# Side-chain swaps in an antibody Fv against CyaY

The target was the iron-sulfur cluster assembly protein CyaY from Ralstonia nicotianae.

Target sequence: MPPLTESEFLALADAELGRIERTVERAADEVDADIEIGRVGNVLTLEFDDGSKIIINSQTPMQELWVAARAGGFHFRRNDGRWVDTRSGEELYVALSRYVSQQSEVDVTLVAD

Starting Fv, numbered sequentially along each chain: VH: QVQLQESGPGLVKPSQTLSLTCSFSGFSLDDILLGVGWIRQPSGKGLEWLAHIWFFDNTDYNPSLKSRLTISKDTSKNQVSLKITSVTAADTAVYFCAHSYMTSYYYEYWGQGTLVTVSS VL: DIQMTQSTSSLSASVGDRVTITCRASQSINDYLNWYQQKPGKAVKLLIYYASYLQSGVPSRFSGSGSGTDYTLTISSLQQEDFATYFCQQDYDDASTFGQGTKLEIK

The two are predicted to dock like this:
Amino acid sequence: MPPLTESEFLALADAELGRIERTVERAADEVDADIEIGRVGNVLTLEFDDGSKIIINSQTPMQELWVAARAGGFHFRRNDGRWVDTRSGEELYVALSRYVSQQSEVDVTLVAD
Amino acid sequence: QVQLQESGPGLVKPSQTLSLTCSFSGFSLDDILLGVGWIRQPSGKGLEWLAHIWFFDNTDYNPSLKSRLTISKDTSKNQVSLKITSVTAADTAVYFCAHSYMTSYYYEYWGQGTLVTVSS
Amino acid sequence: DIQMTQSTSSLSASVGDRVTITCRASQSINDYLNWYQQKPGKAVKLLIYYASYLQSGVPSRFSGSGSGTDYTLTISSLQQEDFATYFCQQDYDDASTFGQGTKLEIK
């Protein structure tokens, strides 16, 4: 697979941050979880009732999405149209579901639209 | 401007616990976009990574030293600490703290280092 | 643990020379490879991250290359201020390691 240009990566990363935002909003409403979502540029922040956060941002040089959560720090790279953890291979929304569930203390399932 | 300053005891006797502190200016440990690592260097030798902590107190340790290391942070004092138990002469080194962005372990800013000597 | 090997511990060169310093990982590290410069009495300085990206403020005569297990730092035209010790570092896994260092000395 040819590498993405910087412009292509920025577009895909921006779209994915938006998709995460919409997906978390919908899933949180469905299970009555209070998750405050903020976005400034390429940084998406989820804030939970206990004051904890999950931070998701894009890293253009590495062409990755980085996630900082209570569970740890994780890096996701695009492979065949999906974002997967660079170490474990776990798919982004599967991983985010686990991180969000841990910090909201409610079972939250994130499925990309 | 980000600045880091290590402080330590200078001299520690064998079998005691070594305590080190890294103080920060130019940013706050409440900033969830930062990580802090400790690296040491014995005289005339290379760099040895010891530990890393980031915003949720999640920690990573050098596996060969893990049973002796504790990294922690105190956001009210804007400090990160490293403790090494049961020290020997092999722990004599210059100790550095360093700052990384978010989930990375590449260190953009380093302190000047502090020498710790383990001697009877 | 991932071992990082810098097979050359000391290298002599003259101002103006092209210098290469190599680093080998014991397993593939997917370009999670960084280069640092250390001079006596000065703070350690990040030069290159993610194998080939130049840190802000670092002169363009420095470059990084490589992939998989084999990585290279190149100084295209050595300057007086470049005499220092250079370390590679992997940050691929959660137990980061440094190479043992390569000291670049004036010839």

All structures and binding outcomes here were computed, with no experimental measurement behind them.

## Trial 1: heavy-chain I32Q + light-chain N30Y

As predicted, I32Q + N30Y was a non-event for binding. Heavy-chain I32 had rested against target I55, whereas glutamine found no steady partner. Light-chain Y30 only grazed target R77, losing the asparagine's hydrogen bond. Heavy-chain L33 gained contact with target I55 and A68, perhaps compensating. The starting design remained the parent.

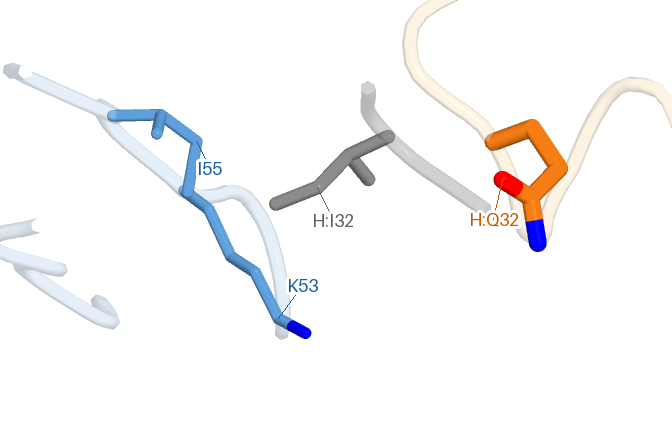
Heavy-chain I32Q near target K53 and I55, with the old side chain gray, the new one orange and target residues blue. These views use one predicted model apiece and draw its polar contacts as dashes; the discussion ignores those that don't recur across predictions.

## Trial 2: heavy-chain F55M + M102V + light-chain D93W

With these swaps, the Fv was expected to bind about as tightly as the parent. Heavy-chain M102 had spanned target I55, N57, W66 and V67; the shorter valine kept only N57. Heavy-chain M55 lost a faint contact with target K53, while light-chain W93 settled against target R87. The pose shifted, and gains may have offset losses. The parent stayed.

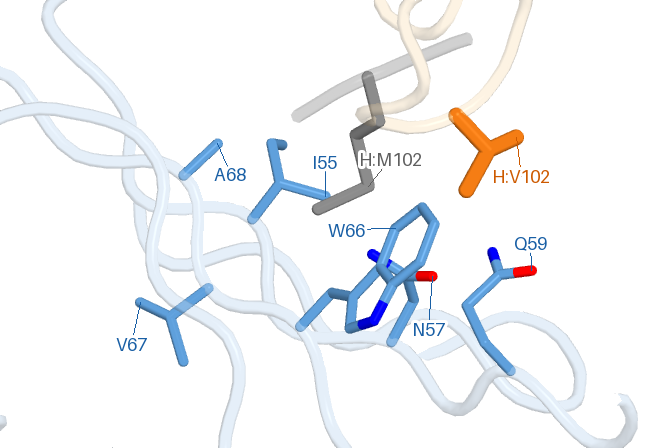
Heavy-chain M102V beside target I55, N57, W66 and V67.

## Trial 3: heavy-chain N58Y + light-chain Y32L

The computed effect of N58Y + Y32L was probably unfavorable. Heavy-chain Y58 preserved a hydrogen bond to the target R70 backbone and added one to Q103. Leucine at light-chain position 32, however, could not reproduce the tyrosine's hydrogen bonds to target E64 and H75, plausibly the greater cost. Neither swap was kept.

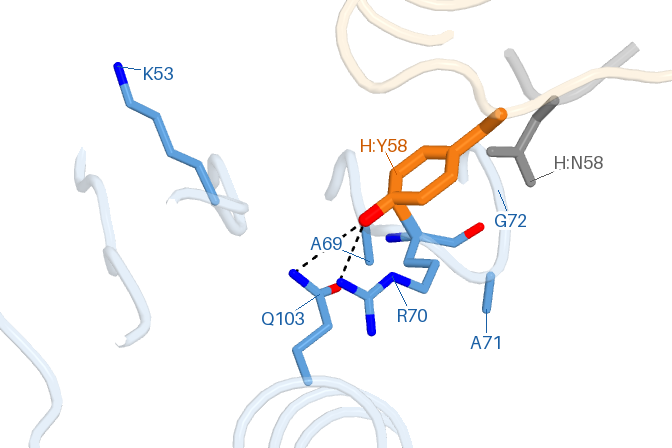
Heavy-chain N58Y beside target A69, R70 and Q103.

## Trial 4: heavy-chain N58V + light-chain Y53F

Swapping in N58V + Y53F made a stronger predicted binder, which became the parent. Heavy-chain V58 gave up the hydrogen bond to the target R70 backbone and only brushed that loop. Light-chain F53 still lay against target P61, without the hydroxyl that had bonded to its backbone. The contacts did not explain the gain, although polar groups can cost more to desolvate than their bonds repay.

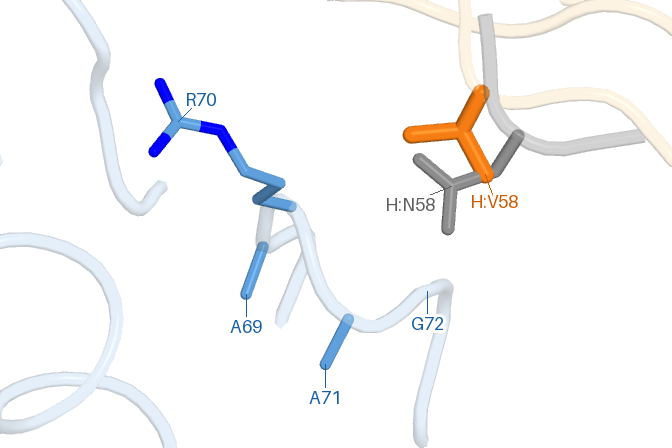
Heavy-chain N58V beside target A69, R70 and G72.

## Trial 5: heavy-chain M102G + T103P

The modelled affinity conferred by M102G + T103P roughly equalled the parent's, and neither was retained. Glycine surrendered the methionine's packing against target I55, N57 and W66. Proline lost the threonine's side-chain hydrogen bond to target H75, but kept the backbone bond and met W66. New contacts, including heavy-chain L33 against target I55, may have made up the difference.

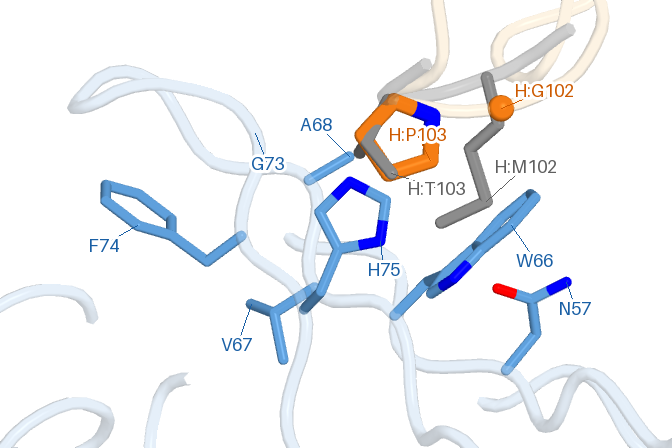
Heavy-chain T103P + M102G beside target N57, W66, G73 and H75.

## Trial 6: heavy-chain F55D + light-chain N30Y

With F55D + N30Y introduced, predicted affinity fell, and the parent stood. Heavy-chain F55 had covered target A68, whereas aspartate merely skimmed target I55. Light-chain Y30 lost the asparagine's hydrogen bond to the target T86 backbone. Since N30Y had been tolerated in trial 1, a charge beside nonpolar surface seemed the likelier cause.

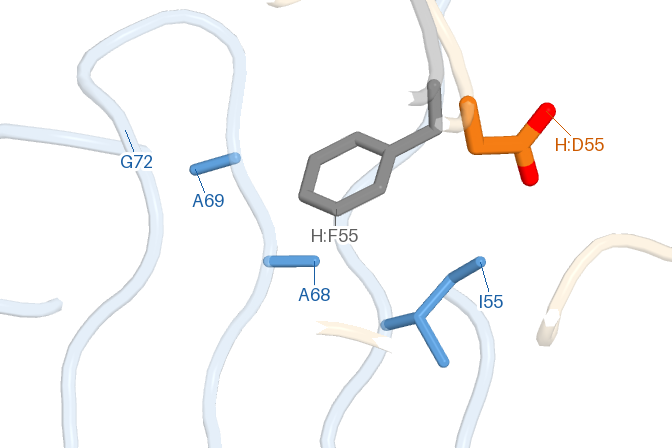
Heavy-chain F55D beside target I55 and A68.

## Trial 7: heavy-chain I32P + M102G + light-chain F53Y

By the computed result, these swaps made little difference to binding and were not adopted. Heavy-chain P32 preserved contact with target I55, and light-chain Y53 regained its hydrogen bond to the target P61 backbone. Heavy-chain G102 again shed the methionine's packing while heavy-chain L33 picked up target I55, suggesting that neighbors could share this hydrophobic patch.

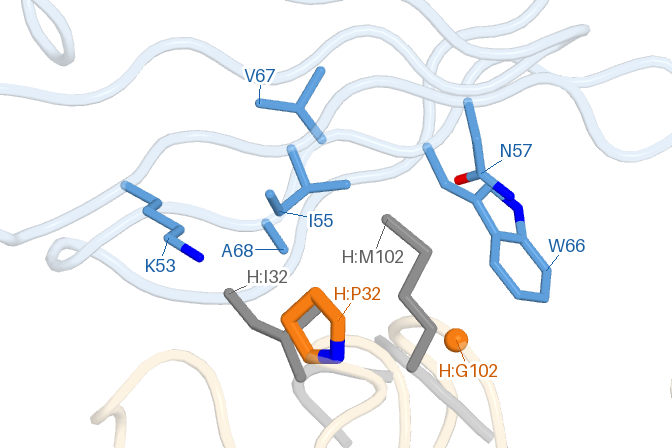
Heavy-chain M102G + I32P beside target I55, N57 and W66.

## Trial 8: heavy-chain Y101S + T103Y

With Y101S + T103Y, the Fv was expected to bind less tightly. Heavy-chain S101 lost the tyrosine's contact with target Q59. Heavy-chain Y103 spread across target I55, W66, V67 and A68 but no longer hydrogen-bonded to H75, while heavy-chain M102 lost target I55 and N57. The large ring may have crowded its neighbor. Both swaps were dropped.

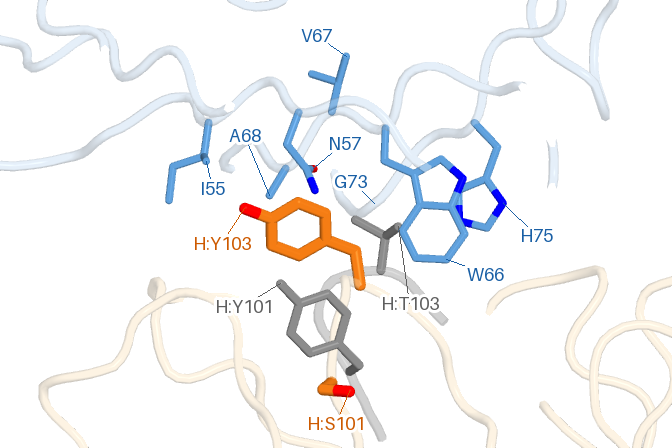
Heavy-chain T103Y + Y101S beside target I55, W66, A68 and H75.

## Trial 9: heavy-chain T103P + Y106S + light-chain F53Y

The predicted effect of this combination was unfavorable, leaving the parent in place. Heavy-chain P103 touched target W66, G73 and H75, this time without the backbone hydrogen bond. Heavy-chain S106 lost the tyrosine's slight contact with target M62 and W66. T103P and F53Y had each been tolerated in other company, so Y106S or the combination may have unsettled the loop.

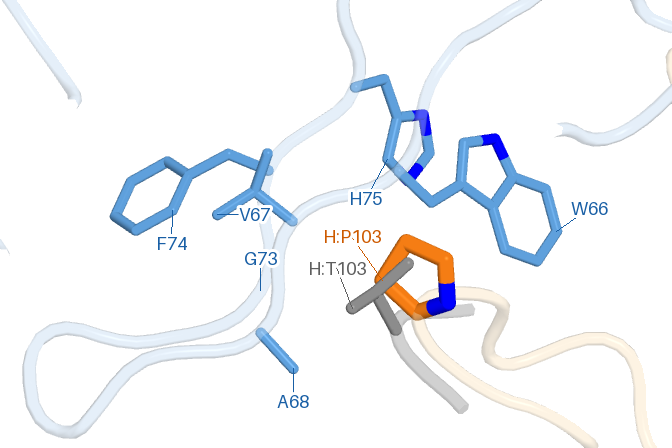
Heavy-chain T103P beside target W66, G73 and H75.

## Trial 10: heavy-chain I32V + T103L

Swapping in I32V + T103L left a weaker predicted binder, which was set aside. Heavy-chain V32 maintained contact with target I55. Heavy-chain L103 lay against target W66, V67 and A68, abandoning G73 and the hydrogen bonds to H75. As with tyrosine, extra bulk here appeared to disturb the backbone pairing.

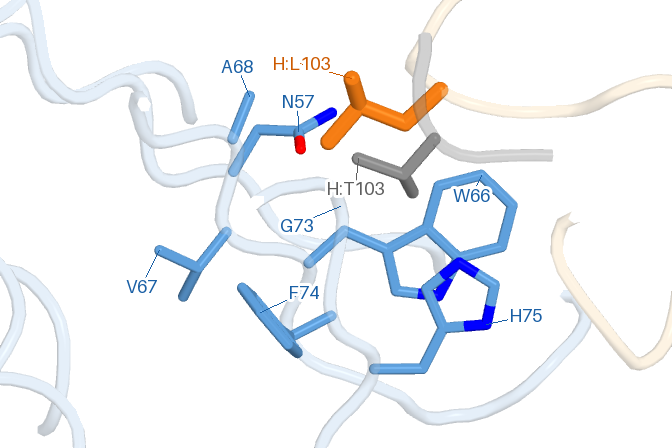
Heavy-chain T103L beside target W66, V67, A68 and H75.

## Trial 11: heavy-chain L33V + M102V

The modelled affinity conferred by L33V + M102V trailed far behind the parent's. Heavy-chain L33 had grazed target I55, and heavy-chain M102 had covered target I55, N57 and W66. The variant could not be placed reliably, so its contacts were unknown. Heavy-chain L33 had gained contacts whenever position 102 shrank, so shortening both perhaps removed that fallback. The parent stayed.

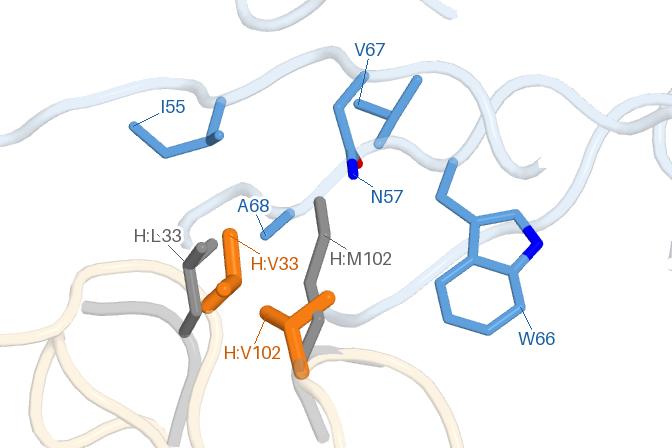
Heavy-chain M102V + L33V, shown with target I55, N57 and W66.

## Trial 12: heavy-chain F55W + light-chain D93E

In the predictions, F55W + D93E was neutral for binding and was not carried forward. Tryptophan exchanged the phenylalanine's contact with target A68 for K53 and I55, apparently an even trade between aromatic rings. Light-chain E93, like the aspartate, scarcely reached target R87 despite their opposite charges.

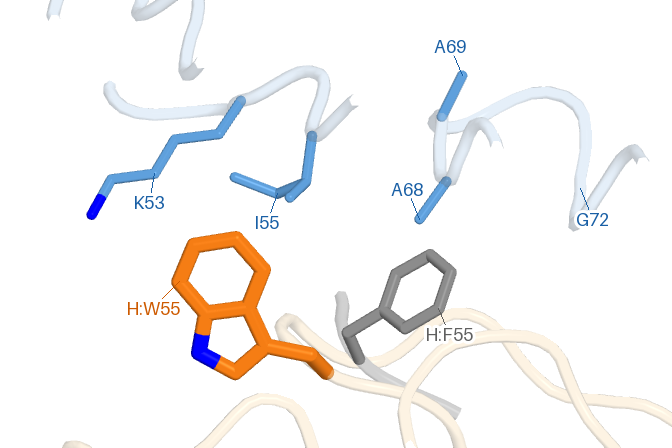
Heavy-chain F55W beside target K53, I55 and A68.

## Trial 13: heavy-chain L33F + T103V + light-chain Y92F

With these swaps, the Fv was expected to bind more tightly, and it became the parent. Heavy-chain F33 reached target V43, whereas leucine had only brushed I55. Heavy-chain V103, shaped much like threonine, lost the side-chain hydrogen bond to target H75 but kept the backbone bond and added W66. Light-chain F92 stayed against target R87. Added nonpolar contact plausibly helped, though no swap was tested alone.

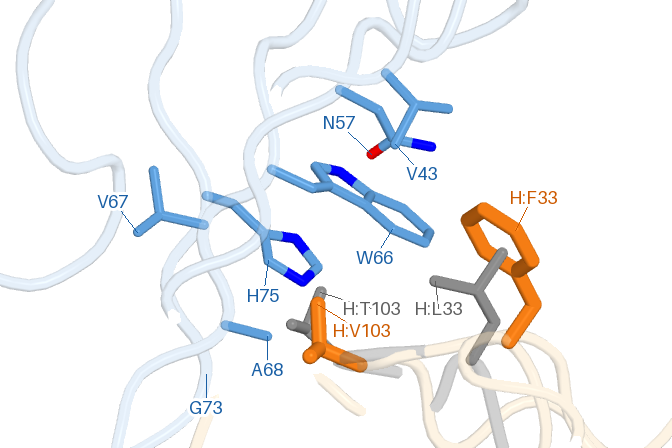
Heavy-chain T103V + L33F beside target V43, W66, A68 and H75.

## Trial 14: heavy-chain F56M + V103T

The computed effect of F56M + V103T was slightly favorable, and both entered the parent. Heavy-chain F56 had leaned on target K53; flexible methionine also reached S52, A69 and R70. Heavy-chain T103 gave up target W66 and restored its side-chain hydrogen bond to H75. Either swap could have supplied the small gain.

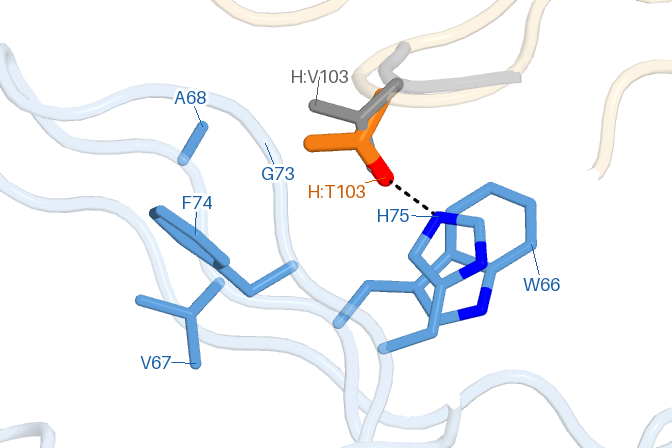
Heavy-chain V103T beside target W66, A68, G73 and H75.

## Trial 15: heavy-chain I32P + M102F

With I32P + M102F introduced, predicted affinity rose, giving a new parent. Heavy-chain P32 held the isoleucine's contact with target I55. Heavy-chain F102 retained target I55, N57 and W66 and added A68, while heavy-chain F33 also met target I55. A broad ring may have suited this strand surface, although its contribution was not separated from the proline's.

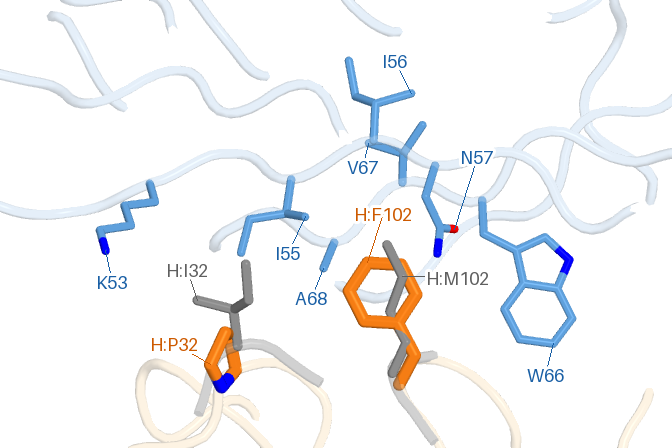
Heavy-chain M102F + I32P beside target I55, N57, W66 and A68.

## Trial 16: heavy-chain W54L + F102M

The modelled affinity conferred by W54L + F102M about matched that of the parent, which was retained. Heavy-chain W54 had covered target A68, G72 and G73; leucine only skimmed the glycines. Heavy-chain M102 traded target A68 for V67. The contacts did not explain why the lost packing cost so little.

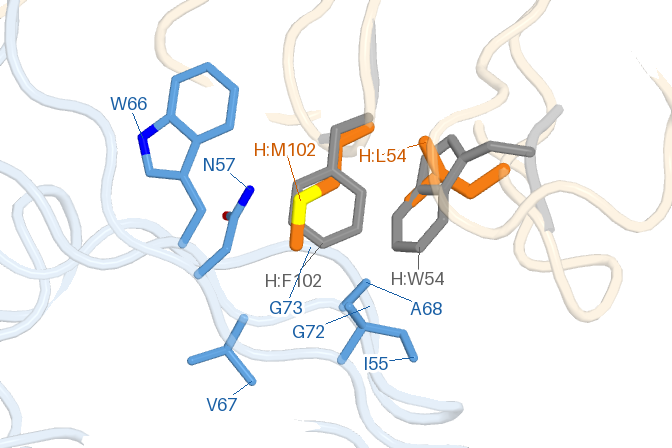
Heavy-chain F102M + W54L beside target V67, A68, G72 and G73.

## The final design

The best design came from trial 15 and was predicted to bind far better than the start, with a confidently modelled interface. It carried heavy-chain I32P + L33F + F56M + N58V + M102F and light-chain Y53F + Y92F.

Final sequence: VH: QVQLQESGPGLVKPSQTLSLTCSFSGFSLDDPFLGVGWIRQPSGKGLEWLAHIWFMDVTDYNPSLKSRLTISKDTSKNQVSLKITSVTAADTAVYFCAHSYFTSYYYEYWGQGTLVTVSS VL: DIQMTQSTSSLSASVGDRVTITCRASQSINDYLNWYQQKPGKAVKLLIYYASFLQSGVPSRFSGSGSGTDYTLTISSLQQEDFATYFCQQDFDDASTFGQGTKLEIK

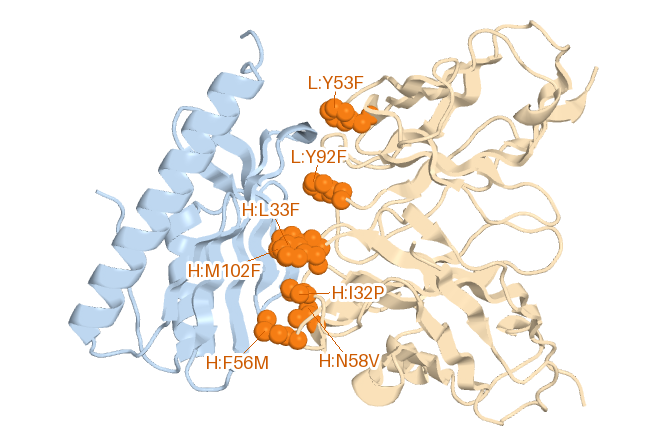
The whole final complex, with the target pale blue, the binder pale orange and side chains that differ from the start as orange spheres.

## What CyaY wanted from a binder

The predictions favored nonpolar cover over the target's strands. Heavy-chain P32, F33, F55 and F102 converged on target I55, with the rings extending to V43, W66 and A68. Flexible heavy-chain M56 spanned target K53 and R70. Because swaps came in groups, these individual preferences remained inferences.

At heavy-chain position 103, the favored designs had a compact threonine or valine that preserved the backbone hydrogen bond to target H75. Light-chain Y32 and Y50 supplied hydroxyls for the polar patch of target E64, H75 and R77, whereas phenylalanine sufficed at light-chain positions 53 and 92, against target P61 and R87.

The predictions disfavored combinations that put tyrosine or leucine at heavy-chain position 103, placed aspartate at heavy-chain position 55, or cut heavy-chain Y101 or Y106 to serine, and probably the one that removed light-chain Y32. The largest predicted loss came from shortening the side chains at heavy-chain positions 33 and 102 together.